# Minibinder variants against an acyl-CoA thioesterase

The target was an acyl-CoA thioesterase from *Aestuariivirga* sp.

Target sequence: ESPVSEAKKVETFRGVAYPWHCDSMGHMNTQHYCALFDGATFHFLALLGGPRLLKETKRGWADAKQTIEYRREILSGDLLVVSTAMTRVGRSSIGFRHELTDLEDGELRATSDHVTVHFDLANRVSLPLTADMLSKTKEYLDGHSHPP

Starting binder: MSEEEREEFLRFGEEQIDAIRRLFFGNSSKALLKAFVRRLKREVESSDYFSPEQAEIFRELLRREVR

Computed backbone of the complex, before any changes:
Amino acid sequence: ESPVSEAKKVETFRGVAYPWHCDSMGHMNTQHYCALFDGATFHFLALLGGPRLLKETKRGWADAKQTIEYRREILSGDLLVVSTAMTRVGRSSIGFRHELTDLEDGELRATSDHVTVHFDLANRVSLPLTADMLSKTKEYLDGHSHPP
Amino acid sequence: MSEEEREEFLRFGEEQIDAIRRLFFGNSSKALLKAFVRRLKREVESSDYFSPEQAEIFRELLRREVR
């Protein structure tokens, strides 16, 4: 049996590379890549546990690692989409990958791989993922049962 | 700004609006477009790329697009 098992992708961002996000050569600057991926991350984590529930229980997510790979430059005027998929579920952490693509040609422009940790904000220690979080991670590996 | 500068900025602004139209081509959800435009208006207000007058002109173009 082929091990071709793909996590389902969720669209987490859509936008345009506006001139004010680009350098003098018309290429999207690194700061804007980070801003796009931050927005996508916030969207994705909200699907796993709404901000209200986290606030009520004094819990959050602590970023442990982010690795960005730049594959091709993005030019002013390009149309952008980010799709996100779960890549790993640990005891107290999750891994996920953002793929930033050009809407018109479908080609990958950059990726951002993340590890984030479920965290007790008051005591500053990691926490196991809750049963509810684990259930939702399985839904997002399939990519289809969470309306925005 | 001069009338000539204003005309040039309107052309620039319309080019950006065309990109938005292409971004949402085939998508009939007004809620997604409104959310996108709301975010963009905030970026325009906080950016130092535009003069205050340019920012107001561009915000008006965005307002018309979601009407």

All structures and changes in binding described here were computed, not measured.

## Helices 1 and 2 of the binder

With Leu23Pro and Phe24Gly, both in helix 1, the binder was expected to bind less tightly than the starting design. Neither sequence could be placed reliably on the target, so contacts offer no explanation. Proline and glycine both tend to destabilize helices, which may have contributed. The starting design remained the parent.

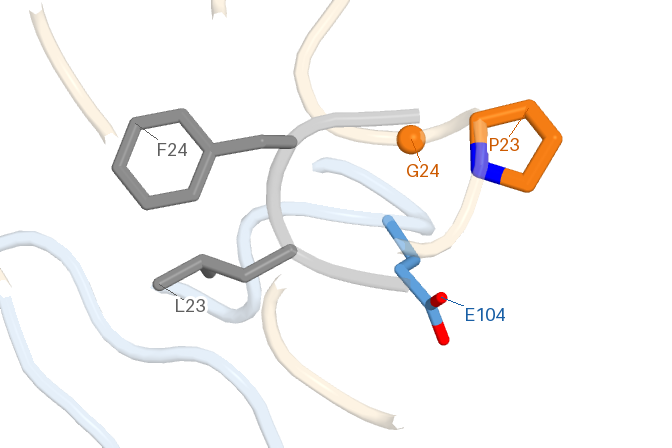
Leu23Pro and Phe24Gly near target Glu104, with the old binder laid onto the new pose; in close-ups, old side chains are gray, new ones orange and target residues blue. These views use one predicted model apiece and draw its polar contacts as dashes; the description keeps to bonds found in a majority of the models.

Carrying Phe36Tyr in helix 2 and Phe50Tyr in the following loop, the binder was predicted to bind worse than the parent. Each mutation added a hydroxyl to an aromatic ring. The binding mode stayed uncertain, leaving no contacts to interpret, and the pair was dropped.

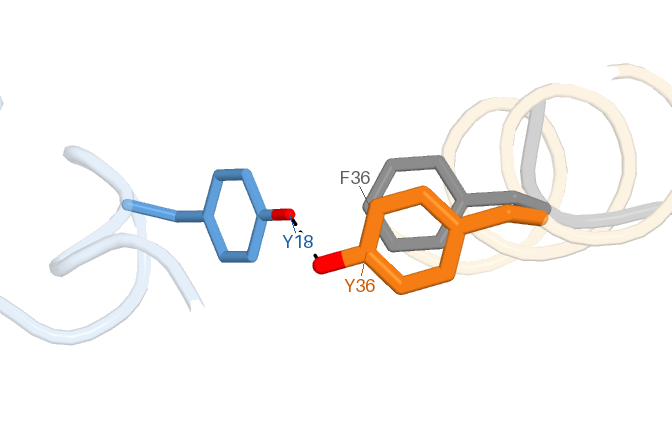
Phe36Tyr and target Tyr18, with the old binder laid onto the new pose.

For Leu23Tyr in helix 1 together with Leu40Met in helix 2, predicted binding worsened. One leucine became a larger aromatic residue and the other a more flexible one, but the variant still had no dependable position on the target. Neither mutation was kept.

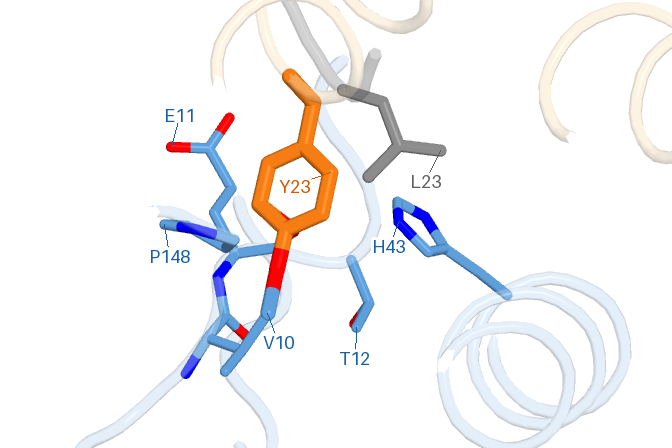
Leu23Tyr with target Val10, Glu11, Thr12, His43 and Pro148, the old binder laid onto the new pose.

The effect of Phe36His on predicted binding was strongly favorable. Where the parent had no well-defined binding mode, this variant did: His36, in helix 2, lay against target Gly15 and Tyr18 and formed a hydrogen bond with the latter. Histidine keeps a flat ring but adds nitrogens that can donate or accept hydrogen bonds, which plausibly helped fix the binder in place. The earlier tyrosine was polar too, but it is longer and came with a second mutation. Phe36His became part of the parent.

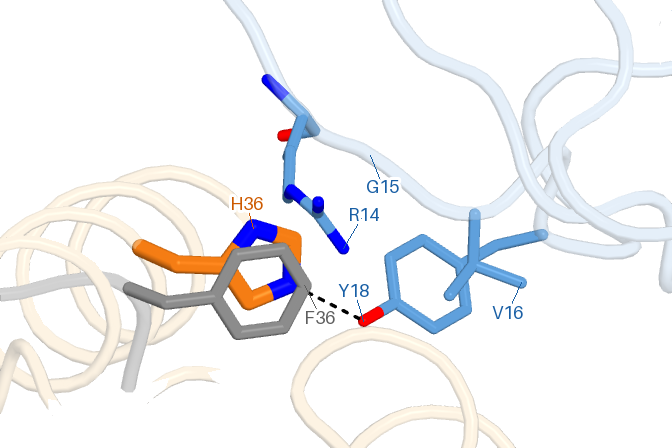
Phe36His with target Arg14, Gly15, Val16 and Tyr18.

## The target's Pro19–His21 helix and neighboring strand

Phe12Ile in helix 1 and Arg39Gln in helix 2 yielded a much looser binder in the prediction. Phe12 had rested on target Pro19 and Trp20, whereas isoleucine only grazed Pro19. Gln39 gave up the arginine's faint contact with target Phe13 and Arg14. Elsewhere, binder Ile20 gained contact with target Tyr18, and binder Leu23 lost target Val16. Losing a broad aromatic face beside the target's rings seems the likelier cause, although the mutations were not separated. The parent was unchanged.

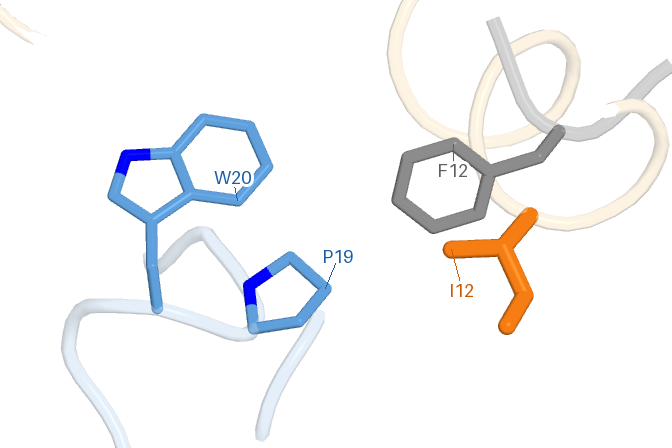
Phe12Ile with target Pro19 and Trp20.

With the loop mutations Asn27Val and Ser47Val, the binder was expected to bind more tightly. Position 27 only brushed target Arg14, before and after. Ser47 had made no lasting contact, but Val47 settled against target Trp20, while binder Gln16 lost its contact with that residue. A small hydrophobic side chain suits an indole ring, so Val47 may account for the gain, though it was not tested alone. Both mutations were carried forward.

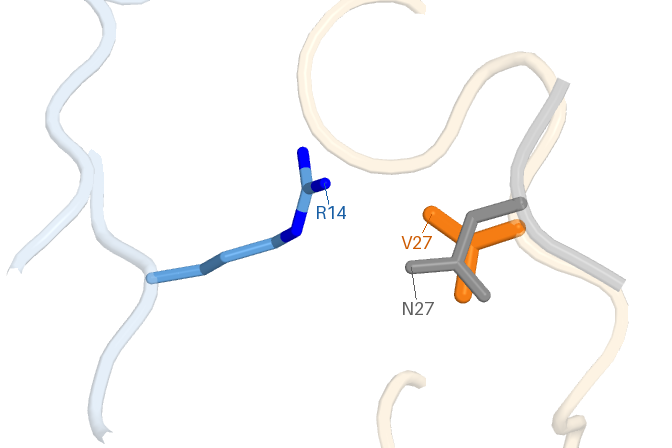
Asn27Val with target Arg14.

Carrying Phe12Tyr in helix 1 and Tyr49Phe in the loop after helix 2, the binder was predicted to bind worse than the parent. Phe49 kept the tyrosine's contacts with target Pro19 and Trp20, but Tyr12 met both only lightly. Helix 1 loosened further along, as binder Gln16 lost target Pro19 and binder Ala19 and Leu23 lost target Val16. Binder Val27 gained contact with target Arg14, and binder Leu32 with target Glu11 and Thr12, suggesting a shift in how the binder sat. The variant was not kept.

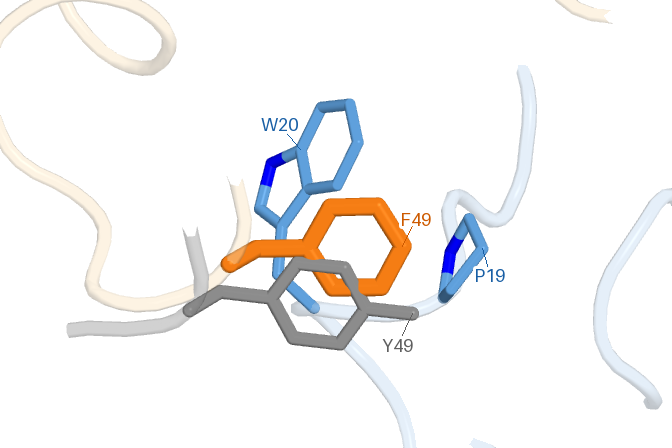
Tyr49Phe with target Pro19 and Trp20.

When Glu43Lys in helix 2 was combined with Val47His, predicted binding worsened. Glu43 had lain against target His21 and hydrogen-bonded to it. Lysine, which cannot accept a hydrogen bond with its charged side chain, lay against target Trp20 instead, and His47 lost the valine's contact with that tryptophan. Binder Phe12, Gln16 and Leu23 also lost contacts, while Val27 and Leu32 gained some. Either mutation could have been responsible, and both were discarded.

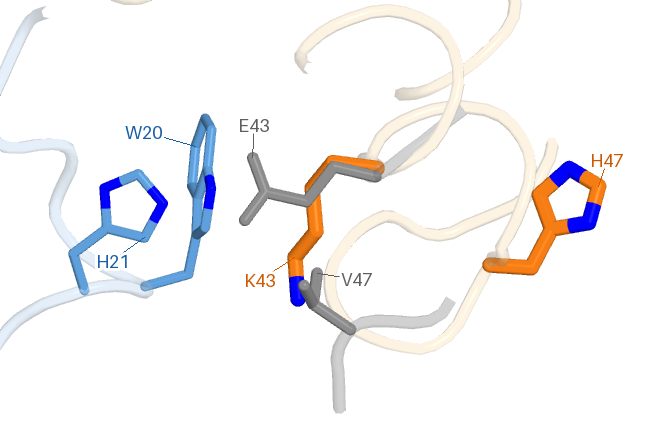
Glu43Lys and Val47His with target Trp20 and His21.

The modelled effect of Leu23Pro with Glu43Asp was strongly detrimental. Leu23 had made a backbone hydrogen bond to target Arg14 and nestled among target Arg14, Gly15, Val16 and Leu79. Proline kept the bond but no longer packed against Arg14 or Leu79. The shorter Asp43 still hydrogen-bonded to target His21, and now to Trp20 too, though its packing moved from the histidine to the tryptophan. New contacts from binder Gln16 and Leu32 did not compensate. Since the hydrogen bonds survived, lost packing and proline's strain on helix 1 are plausible causes. The parent stood.

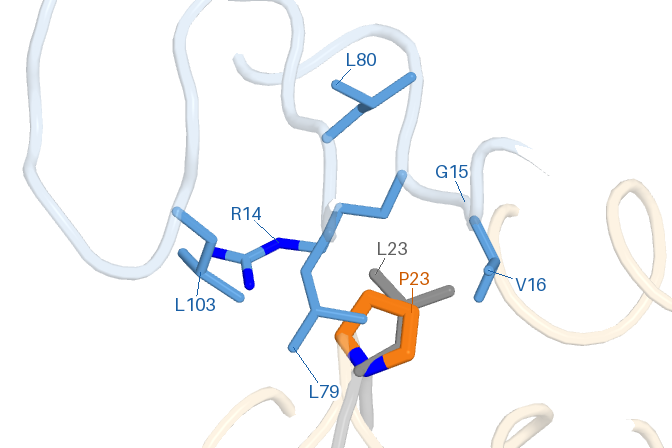
Leu23Pro with target Arg14, Gly15, Val16, Leu79, Leu80 and Leu103.

Ile20Leu in helix 1, applied with Glu43Thr, yielded a looser predicted binder. Binder position 20 skimmed target Val16 and Tyr18 with either isomer. Thr43 lost the hydrogen bond and packing with target His21 and met Trp20 instead, a residue that binder Val47 left and binder Gln16 reached. Threonine may simply be too short to stand in for glutamate. Neither mutation was retained.

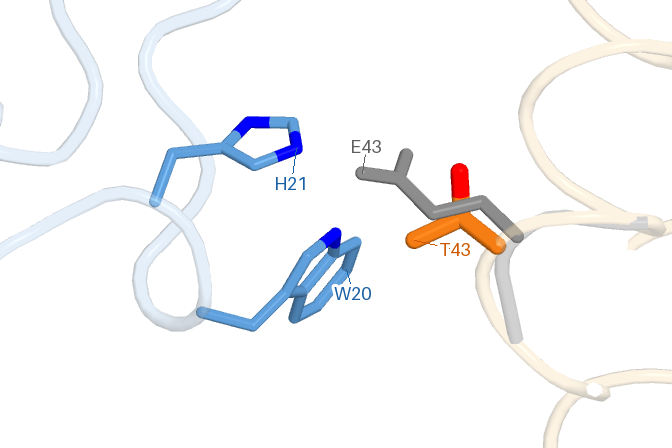
Glu43Thr with target Trp20 and His21.

With Phe12Tyr alone, the binder was expected to bind less tightly. The ring's contact with target Pro19 and Trp20 again became marginal, and the gains and losses elsewhere repeated those seen when Tyr49Phe accompanied it. Phe12Tyr was therefore enough to produce that pattern. The added hydroxyl probably fits poorly in this nonpolar spot and displaces helix 1. Phe12 stayed.

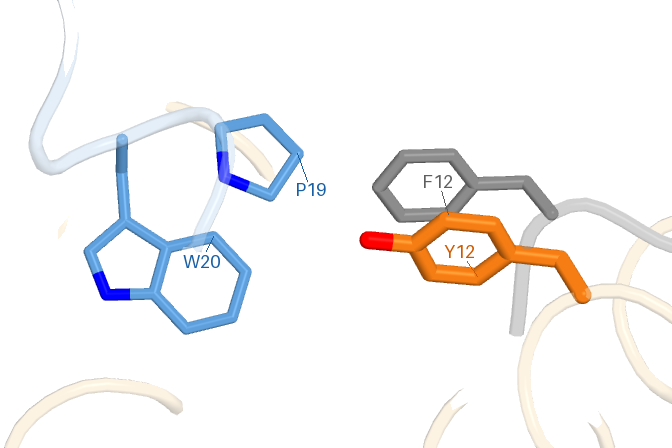
Phe12Tyr with target Pro19 and Trp20.

Carrying Phe24Trp and Glu43Tyr, the binder was predicted to bind far worse than the parent. Trp24 lay against target Arg14 as the phenylalanine had. Tyr43 traded the hydrogen bond to target His21 for contact with Trp20, while binder Val47 lost target Trp20 and binder Tyr49 lost target Pro19. The bulky ring may have crowded the binder's loop away, though a cost from Trp24 cannot be excluded. The pair was dropped.

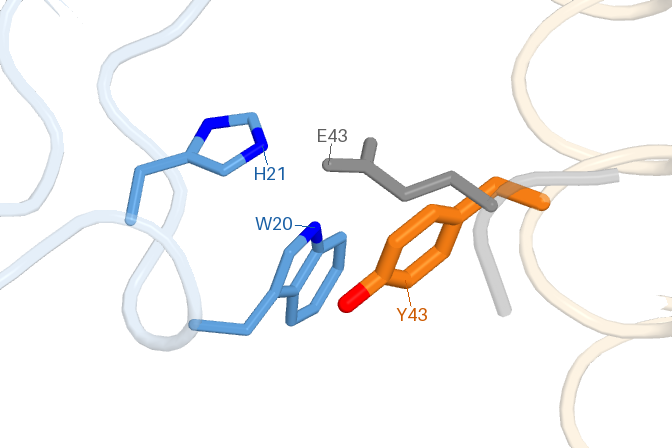
Glu43Tyr with target Trp20 and His21.

## The target's Val16 and Leu79 patch, Phe13 and His21

For Ala19Leu in helix 1 together with Arg59Ile in helix 3, predicted binding improved. Ala19 had reached only target Val16, whereas leucine also extended to target Gly77 and Leu79. Position 59 had no persistent contact with the target in either form, and binder Arg39 now leaned on target Phe13. Fuller coverage of a hydrophobic patch on the target's strands is the likeliest explanation, though an indirect effect of Ile59 remains possible. Both mutations entered the parent.

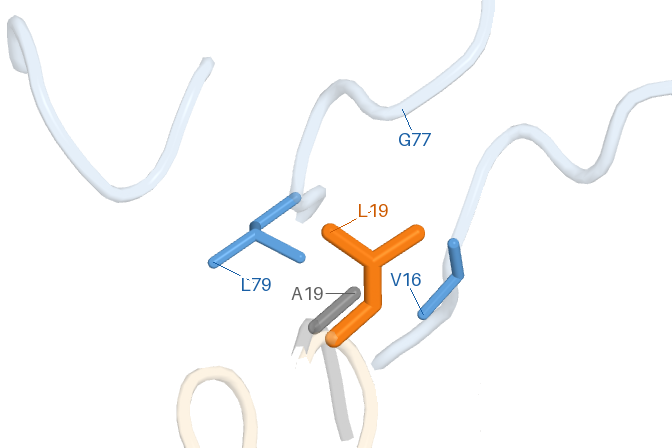
Ala19Leu with target Val16, Gly77 and Leu79.

The computed effect of Arg39Lys with Glu43Leu, both in helix 2, was detrimental. Lysine kept the positive charge but not the contact with target Phe13, perhaps because it lacks arginine's flat guanidinium group. Leu43, with no polar group to offer target His21, lay against Trp20 instead. The parent was retained.

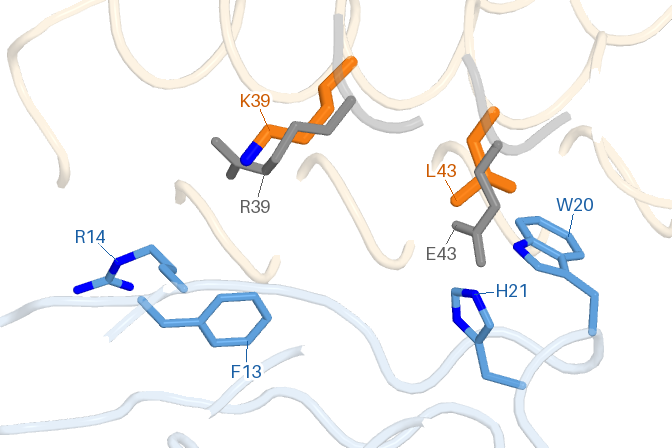
Glu43Leu and Arg39Lys with target Phe13, Arg14, Trp20 and His21.

Arg39Asp and Lys41Glu, two charge reversals in helix 2, yielded a binder predicted to be about equivalent to the parent. Asp39 lost the contact with target Phe13, position 41 stayed clear of the target, and binder Glu43 gained a hydrogen bond to target Trp20. The Phe13 contact thus appeared dispensable, unless the new bond offset its loss. This points toward position 43 as the costlier change in the preceding variant. The mutations were not adopted.

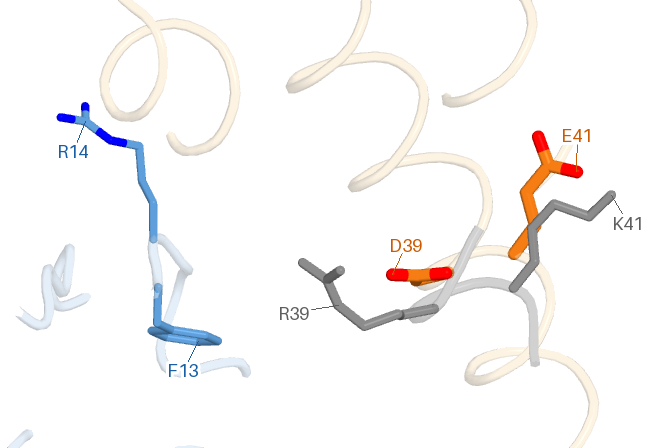
Arg39Asp and Lys41Glu with target Phe13 and Arg14.

With Leu19Met and Glu43Ile, the binder was expected to bind less tightly. Methionine kept target Val16 and Gly77 but missed Leu79, which the branched leucine had reached. Ile43 lost the hydrogen bond to target His21 and made only glancing contact with it and Trp20. Binder Arg39 also slipped off target Phe13. Both mutated sites lost contacts, so the cost could not be assigned to either, and the parent stood.

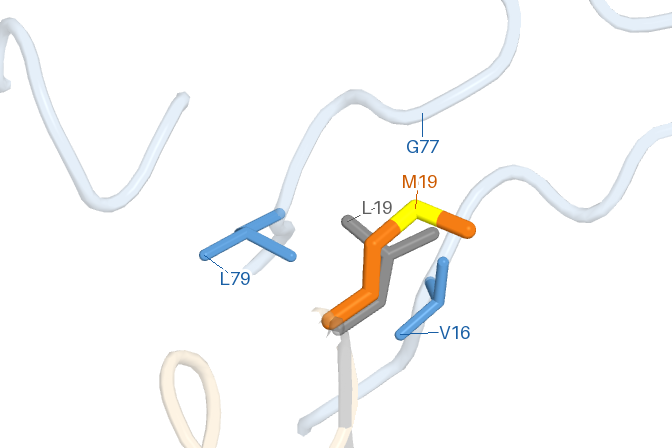
Leu19Met with target Val16, Gly77 and Leu79.

Carrying Glu43Ile and Tyr49Asp, the binder was predicted to bind far worse than the parent. Ile43 again only brushed target Trp20 and His21. Asp49 stayed beside target Trp20 but lost the tyrosine's contact with Pro19. The drop was larger than when Glu43Ile accompanied Leu19Met, suggesting that a small charged group is a poor substitute for a ring on this nonpolar surface. The variant was discarded.

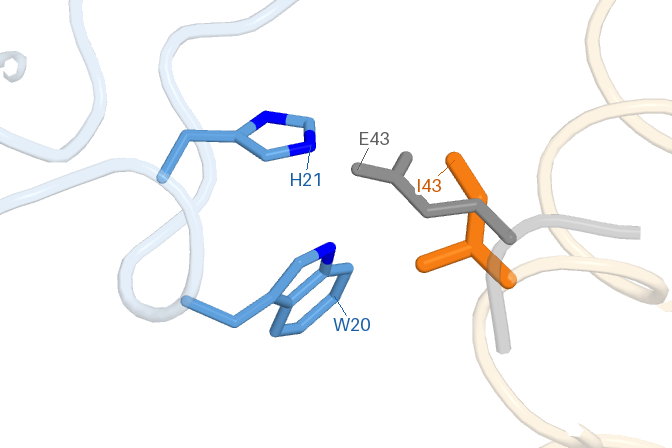
Glu43Ile with target Trp20 and His21.

## The whole interface

The best design carried Ala19Leu, Asn27Val, Phe36His, Ser47Val and Arg59Ile. It had a confidently modelled interface and was predicted to bind far better than the starting design.

Final binder: MSEEEREEFLRFGEEQIDLIRRLFFGVSSKALLKAHVRRLKREVESVDYFSPEQAEIFIELLRREVR

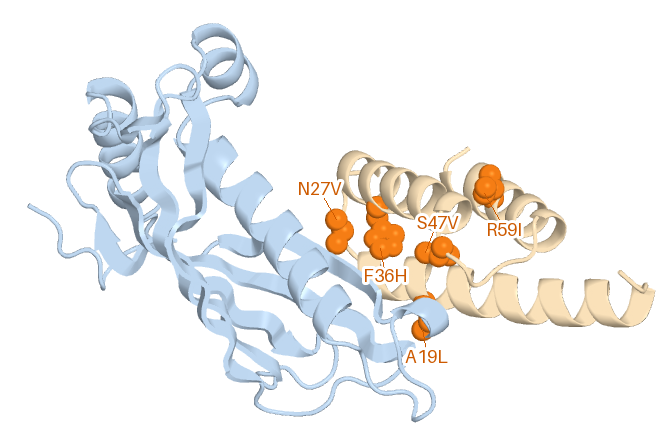
The final complex, with the target pale blue, the binder pale orange and side chains that differ from the start as orange spheres.

The predictions favored histidine at binder position 36, hydrogen-bonded to target Tyr18, which binder Gln16 and Leu40 also flanked. They favored largely hydrophobic cover for target Trp20, supplied by binder Phe12, Leu40, Val47, Tyr49, Phe50 and Phe58, with the rings at positions 12 and 49 also covering target Pro19. On the target's strands, leucines at binder positions 19 and 23 suited Val16 and Leu79, and binder Phe24 lay against target Arg14. Binder Arg22 formed a salt bridge with target Glu104, although it was never varied.

Glutamate was preferred at binder position 43, hydrogen-bonded to target His21. Every variant that replaced it was predicted to bind worse, though each also carried a second mutation. Binder positions 39 and 41 appeared tolerant. The predictions argued against tyrosine at binder position 12 and, on the evidence of paired mutations, against isoleucine there, proline in helix 1, histidine at 47 and aspartate at 49.